# Designing a minibinder against a DUF1320 domain-containing protein

The target was a DUF1320 domain-containing protein from unclassified Lentisphaerota, possibly a single domain of it. Its binding site comprised a short loop, the helices flanking it and an arginine from a later helix.

Target sequence: MGNYIDSTLLTERMTESRLDSLCKVSGTAKTALLESVITRAESLIDGYAATRYQTPLPSNDLTEEWALAIAEYELYKRGAGAEVPPKIKQSYDGTIALLKDLSAGILTIPSDPKPEPLNSSGSSITVKSSDALMNDENMHGF

Starting binder, 63 residues: DDNLENYTFEEFLKDMYNLRQMFYDEINAGGLSEEDRLEKIIEAIETMTLAIKLFLEAKRKKQ

Folding the sequences together gives this model.
Amino acid sequence: MGNYIDSTLLTERMTESRLDSLCKVSGTAKTALLESVITRAESLIDGYAATRYQTPLPSNDLTEEWALAIAEYELYKRGAGAEVPPKIKQSYDGTIALLKDLSAGILTIPSDPKPEPLNSSGSSITVKSSDALMNDENMHGF
Amino acid sequence: DDNLENYTFEEFLKDMYNLRQMFYDEINAGGLSEEDRLEKIIEAIETMTLAIKLFLEAKRKKQ
Repeated sequence: MGNYIDSTLLTERMTESRLDSLCKVSGTAKTALLESVITRAESLIDGYAATRYQTPLPSNDLTEEWALAIAEYELYKRGAGAEVPPKIKQSYDGTIALLKDLSAGILTIPSDPKPEPLNSSGSSITVKSSDALMNDENMHGF
Repeated sequence: DDNLENYTFEEFLKDMYNLRQMFYDEINAGGLSEEDRLEKIIEAIETMTLAIKLFLEAKRKKQ
């Protein structure tokens, strides 16, 4: 059971027939696979968001779409004999780009502000999002 | 629950084999570092463990 989506929503997006073709398992194995995929998709969203937001984020159409796009991509990538359709890859890539912008503060959403970390100063965040994306690898080219 | 009423141990074992094969194929598809492969192995173990736990729970409910 997920915070943003569940197996019912994922099944509605992909159809039962498509899920069965990709999963090639039934019963509790299928349940476990879907729960694992959903959990990982939602953890990815929370991982990006946690730098600036209290997680889980509000459950709405945006966060739901992000989780569905990631979960669907992972199922296709994992499915035996299946190749990832370009639209699914594109939706995944777009979702990751938005999540990177969210983490960097370039994209904002209406949500509760992140509580102060245990060992950080102040409730206000002074680090700009572009600084959060820069690291040693990004700076090596100078 | 009703989908699990006739789900047998033999079907479960077959599904576990197929689940393992799915993870094996992903790990060996190429393009993954050793660290990424180890993370996929952990994922496989966690997923298979959950499938076993759910199967046990389903059979206990039927008793």

The binder's N-terminal loop and first helix lay against the target's K24–G27 loop, while its second helix followed the target helix from T28 to R40. Both binder helices reached target R78.

Every outcome here is a prediction drawn from a modelled interface, so neither structures nor binding were measured. A script chose the replacements, and each candidate was built from and compared with the incumbent, the best design so far.

## L19V, E26D, E43M and E46D

The candidate carrying L19V, E26D, E43M and E46D scored far below the starting design. In the binder's first helix, the smaller V19 lost target L33, while D26 kept the salt bridge to target R78 and added target K77. In the second, M43 exchanged salt bridges to target R40 and R78 for packing, and position 46 still had no steady partner. No single replacement could be blamed.

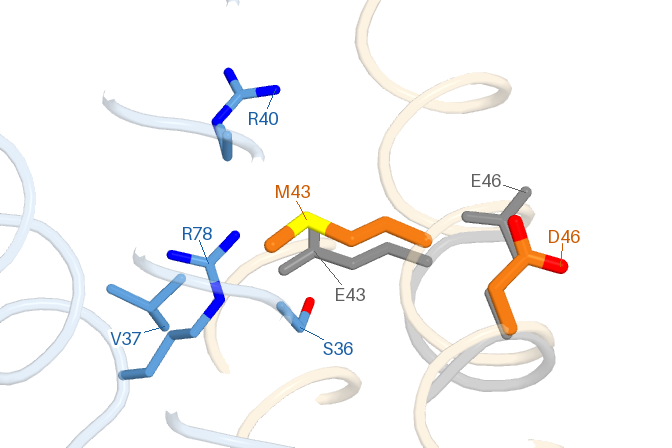
E43M and E46D with target S36, V37, R40 and R78, showing old side chains in gray, new ones in orange and target residues in blue. Here and below, any dashes link polar atoms that lie close in one sampled model; the text goes by what most predictions agree on, which may be fewer bonds.

## E43F

E43F alone scored about level with the incumbent and was not kept. The glutamate had formed salt bridges with target R40 and R78, whereas the phenylalanine rested against those arginines and target S36 and V37. The added packing may have roughly repaid the lost charge pairing.

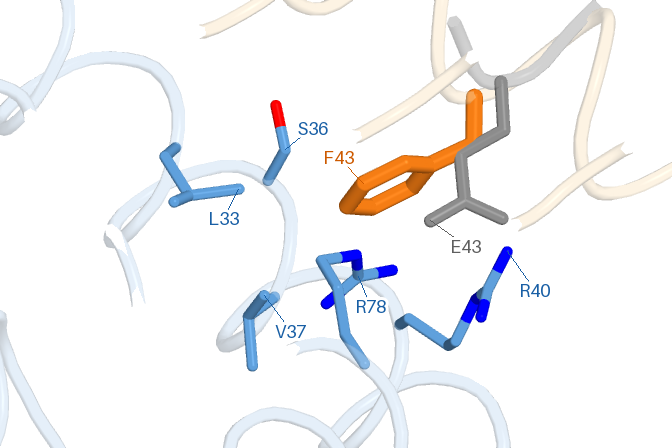
E43F with target L33, S36, V37, R40 and R78.

## L4S and F23E

Together, L4S and F23E were predicted to diminish binding. In the binder's loop, serine gave up the leucine's contact with target G27 and T28. In its first helix, E23 formed a salt bridge with target R78, where the phenylalanine had packed. The new charge pair apparently did not make up for the lost nonpolar contact.

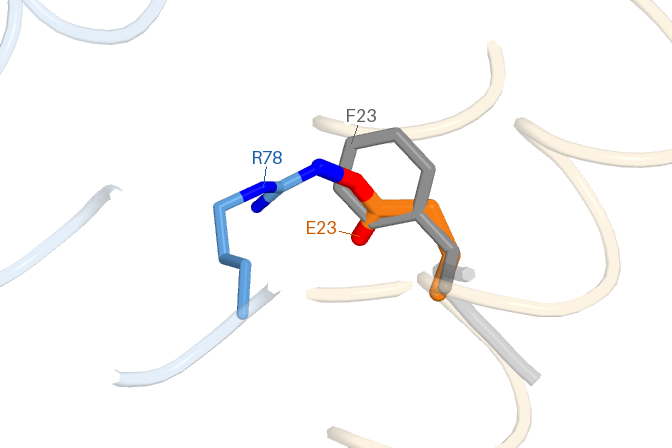
F23E beside target R78.

## F12V, F23R, E43R and L54F

Combining F12V, F23R, E43R and L54F put the candidate far below the incumbent. It could not be placed reliably on the target, so its contacts were unknown. Binder F23 and E43 had both touched target R78, making repulsion between arginines plausible. The changes at binder F12 and L54, both near target T28, may also have contributed.

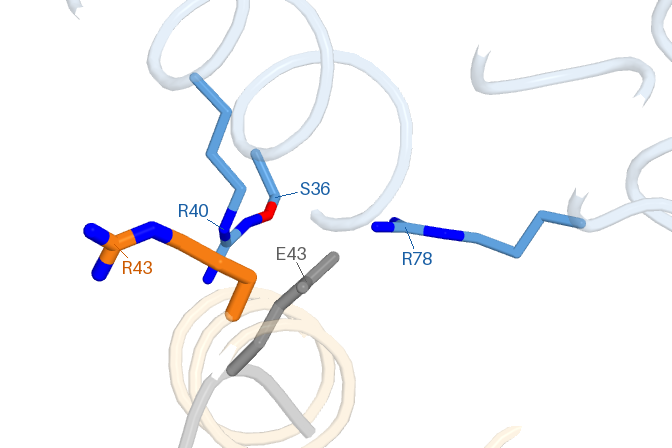
E43R laid onto the earlier design's pose, with target S36, R40 and R78.

## D15G, E26R, E43M and E46T

D15G, E26R, E43M and E46T were predicted to diminish binding greatly, and no dependable complex emerged. Glycine removed the side chain through which binder D15 had engaged target V25 and S26, and it also tends to destabilize helices. E26R and E43M removed acidic partners of target R78. These possible costs could not be separated.

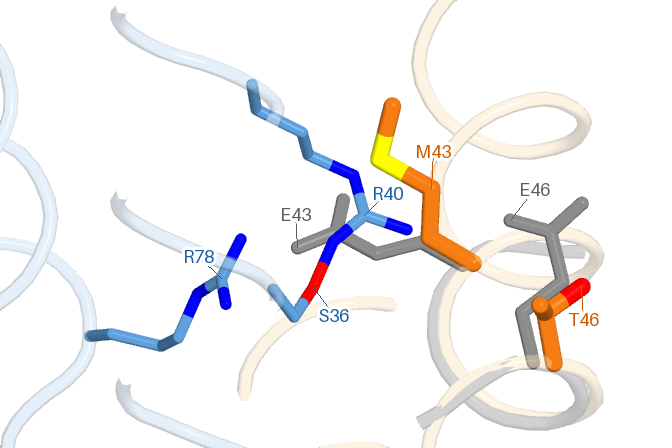
E43M and E46T laid onto the earlier design's pose, with target S36, R40 and R78.

## E26L

With E26L as its only replacement, the candidate scored far below the incumbent, and its placement was uncertain. Binder E26, in the first helix, had formed a salt bridge with target R78, which leucine cannot do. This suggested that the charge pair helped anchor the interface.

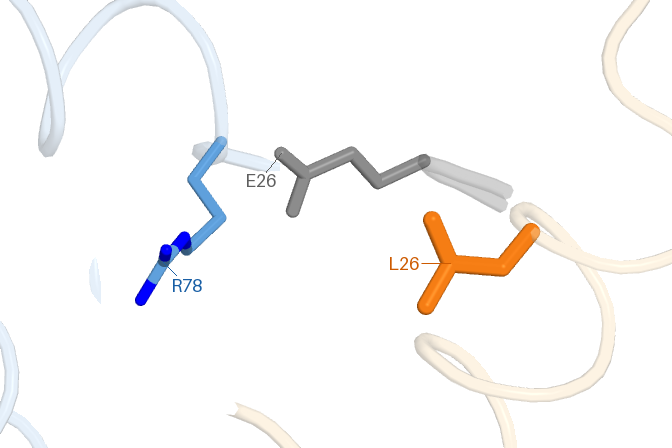
E26L laid onto the earlier design's pose, with target R78.

## Y7Q, N18Q, E26N and A51G

A large drop in predicted binding followed Y7Q, N18Q, E26N and A51G. Binder Q7 lost the tyrosine's contacts with target S26 and hydrogen-bonded to the backbone of target T28. Binder Q18 settled against target K24 and V25, while binder G51 lost the alanine's packing with target A29. The neutral binder N26 still touched target R78 but formed no salt bridge, one plausible cost among several.

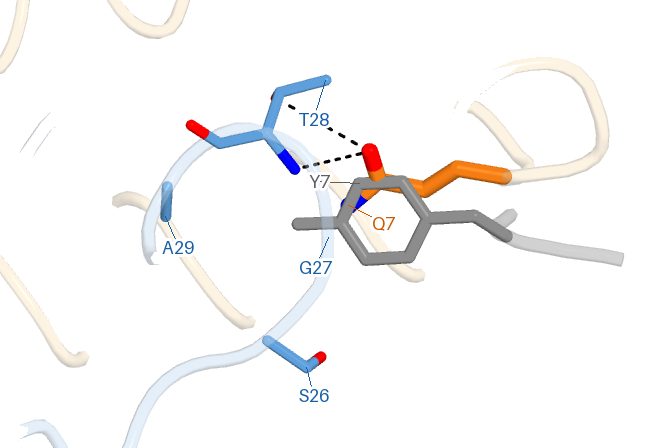
Y7Q with target S26, G27, T28 and A29.

## R20K and M22Q

The pair R20K and M22Q scored above the starting design, and this candidate became the incumbent. Both positions lay in the binder's first helix, where residue 20 had no steady target contact before or after. Binder M22 had packed against target C23, L33 and R78, whereas Q22 hydrogen-bonded to the C23 backbone and to R78. An amide can both donate and accept hydrogen bonds, which may have suited this partly polar spot, although M22Q was never tested alone. Binder E43 meanwhile lost its salt bridge to target R78.

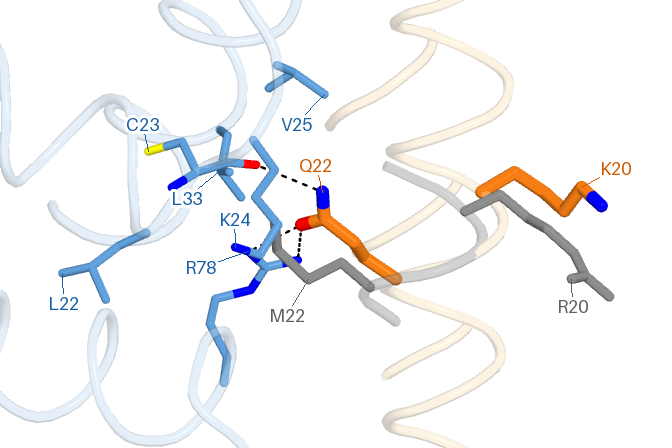
M22Q and R20K with target C23, K24, V25, L33 and R78.

## Y7I and L54G

Y7I with L54G scored far below the new incumbent. Binder Y7 had covered target S26 through T28, and binder L54, in the second helix, had leaned on target T28 and T31. Both new residues only grazed T28, so thinner packing around that threonine was a likely cause.

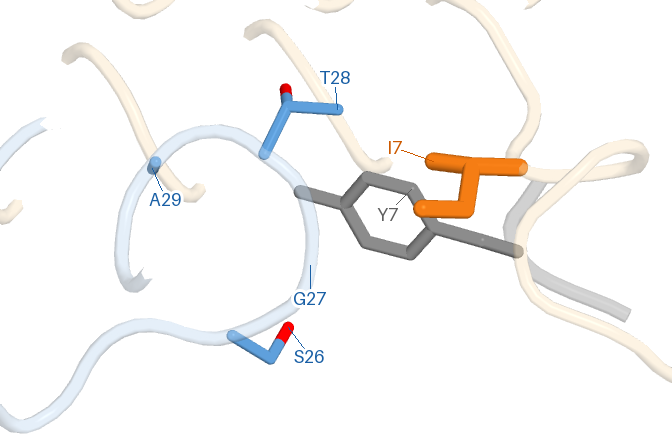
Y7I with target S26, G27, T28 and A29.

## Y7E

Predicted binding was essentially unchanged by Y7E, and the incumbent stayed. The glutamate lost the tyrosine's contacts with target S26 but remained against target G27 and T28, hydrogen-bonding to the threonine's backbone and side chain. Polar contacts seemed able to stand in for the ring.

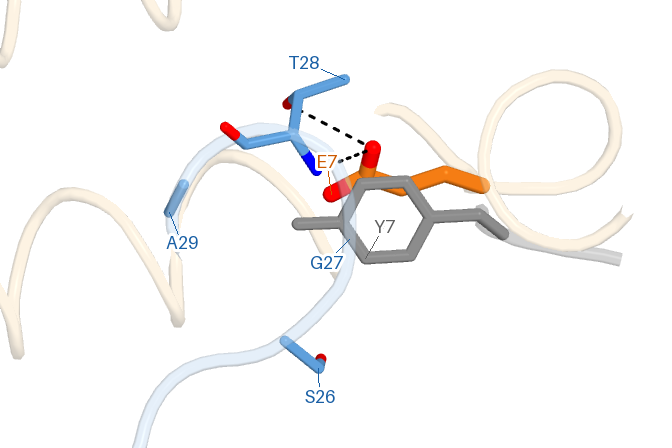
Y7E with target S26, G27, T28 and A29.

## E43F on the R20K and M22Q background

Made again on this incumbent, E43F was predicted to boost binding and was carried forward. Binder E43 had held a hydrogen bond to target S36 and a salt bridge to target R40, while the phenylalanine spread across target L33, S36, V37 and R40. Because the glutamate no longer paired with target R78, replacing it probably cost less than before. A replacement that was neutral in one background could thus help in another.

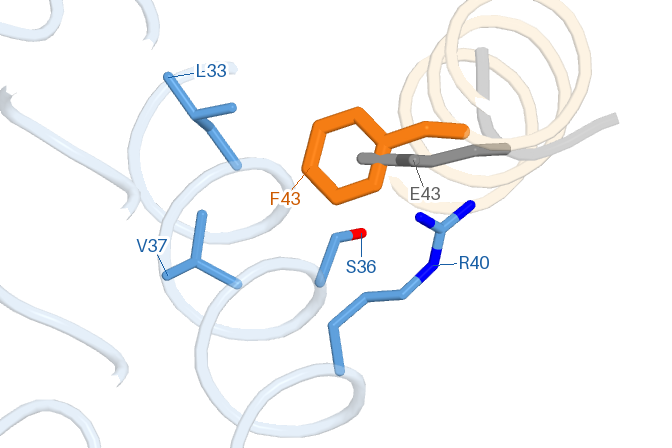
E43F with target L33, S36, V37 and R40.

## L19I, Q22L, A51R and F55D

The candidate with L19I, Q22L, A51R and F55D scored far below the incumbent and yielded no trustworthy arrangement. Leucine could not reproduce the side-chain hydrogen bonds of binder Q22, and L19I reshaped a residue that had touched target V25. A51R and F55D put charges where the second helix had met target T28. Any of these could have mattered.

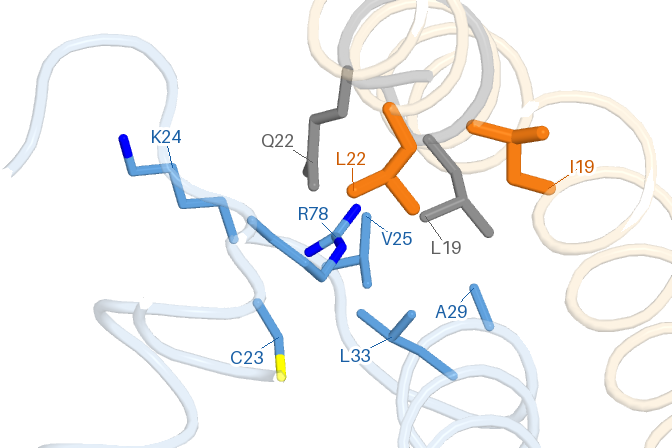
Q22L and L19I laid onto the earlier design's pose, with target C23, V25, A29, L33 and R78.

## L19F

By itself, L19F was predicted to diminish binding sharply. The leucine had rested against target V25, and the phenylalanine met target L33 instead. That exchange did not explain so large a drop, though the ring may have fitted poorly.

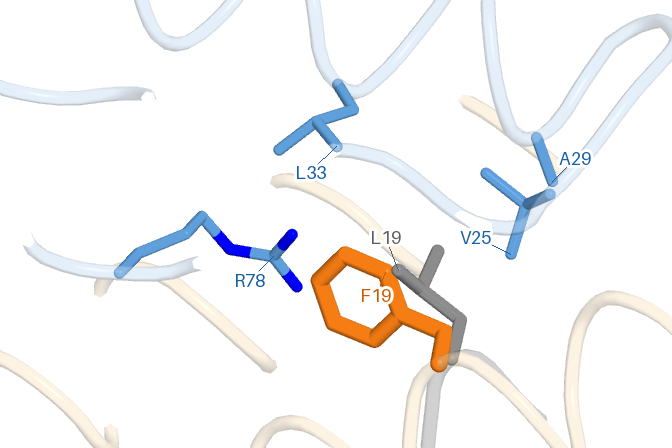
L19F with target V25, A29, L33 and R78.

## L4N and Q22E

L4N and Q22E left the candidate far below the incumbent. Like serine earlier, asparagine at binder position 4 lost target G27 and T28. Binder E22 formed a salt bridge with target K24 in place of the hydrogen bonds to target C23 and R78. A charged carboxylate cannot donate hydrogen bonds as an amide does, but either replacement could have driven the loss.

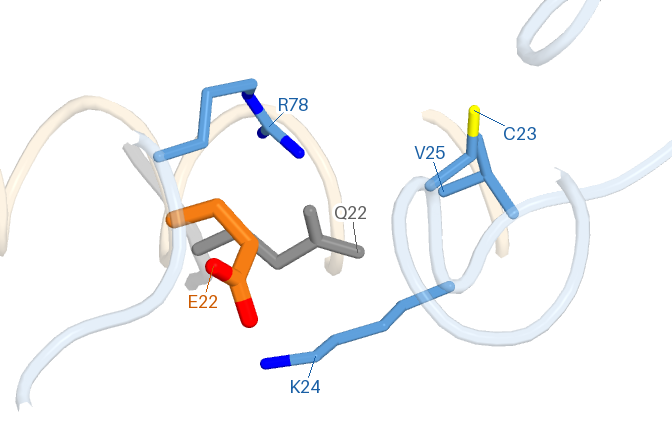
Q22E with target C23, K24, V25 and R78.

## D1S, Y7E, D15N and E46Y

The combination of D1S, Y7E, D15N and E46Y scored above the incumbent and replaced it. Previously unengaged binder positions found partners: S1 hydrogen-bonded to target E16, and Y46 lay against target S36. Binder E7 again hydrogen-bonded to target T28, while binder N15 kept the aspartate's hydrogen bonds to target S26 but lost target A29. The wider interface may have explained the gain, though no replacement could be credited individually.

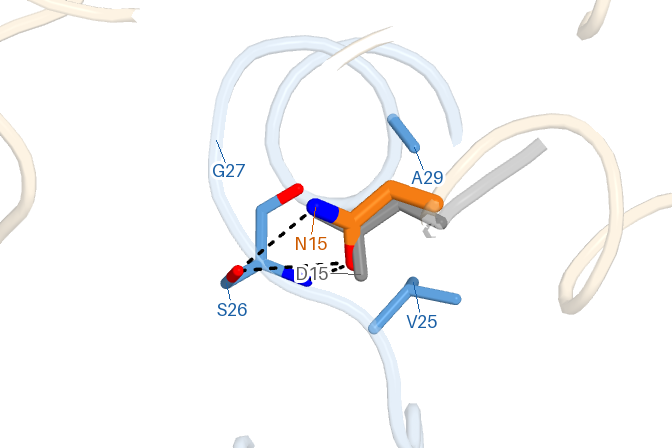
D15N with target V25, S26, G27 and A29.

## F23Y and F55T

F23Y and F55T were predicted to diminish binding greatly and were discarded. Binder F23 had packed against target L33, which the tyrosine only brushed, and binder F43 lost that leucine too. At binder position 55, threonine hydrogen-bonded to target T28 where the ring had packed. Lost nonpolar contact at either site was a plausible cause.

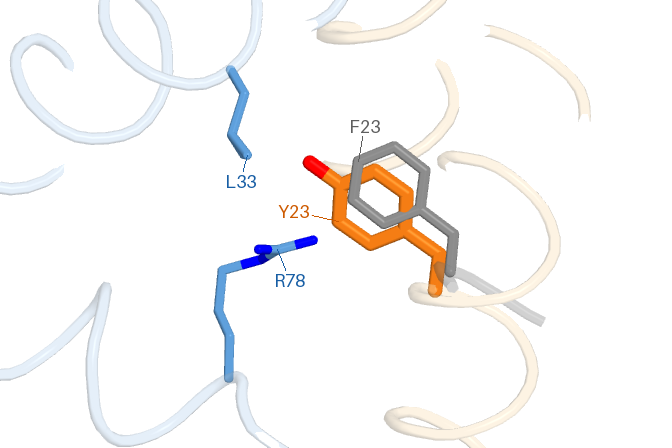
F23Y with target L33 and R78.

## D1S, Y7E, D15N, R20K, M22Q, E43F and E46Y together

The best design overall carried these seven replacements. It scored far above the starting design, and its interface was predicted with confidence.

Final sequence: SDNLENETFEEFLKNMYNLKQQFYDEINAGGLSEEDRLEKIIFAIYTMTLAIKLFLEAKRKKQ

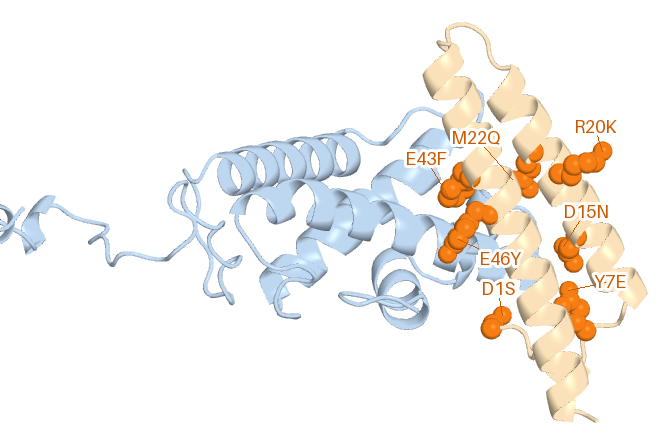
The whole final complex, with the target pale blue, the binder pale orange and side chains that differ from the start as orange spheres.

## What the target wanted from a binder

Around target R78, the predictions favored glutamate at binder position 26 for a salt bridge and glutamine at 22 for hydrogen bonds. Along the target loop and T28, they favored a binder with leucine at 4, tyrosine or glutamate at 7, and aspartate or asparagine at 15.

The target helix was best matched by mostly nonpolar binder side chains: leucine at 19 and 54, phenylalanine at 23, 43 and 55, and tyrosine at 46. Binder T47 and L50 also lined this helix but were never varied.

The clearest things to avoid, each seen in a single replacement, were trading the acid at binder position 26 for leucine and enlarging position 19 to phenylalanine. Combined replacements argued more tentatively against placing arginines near target R78, or putting small or polar residues at binder positions 4, 54 and 55.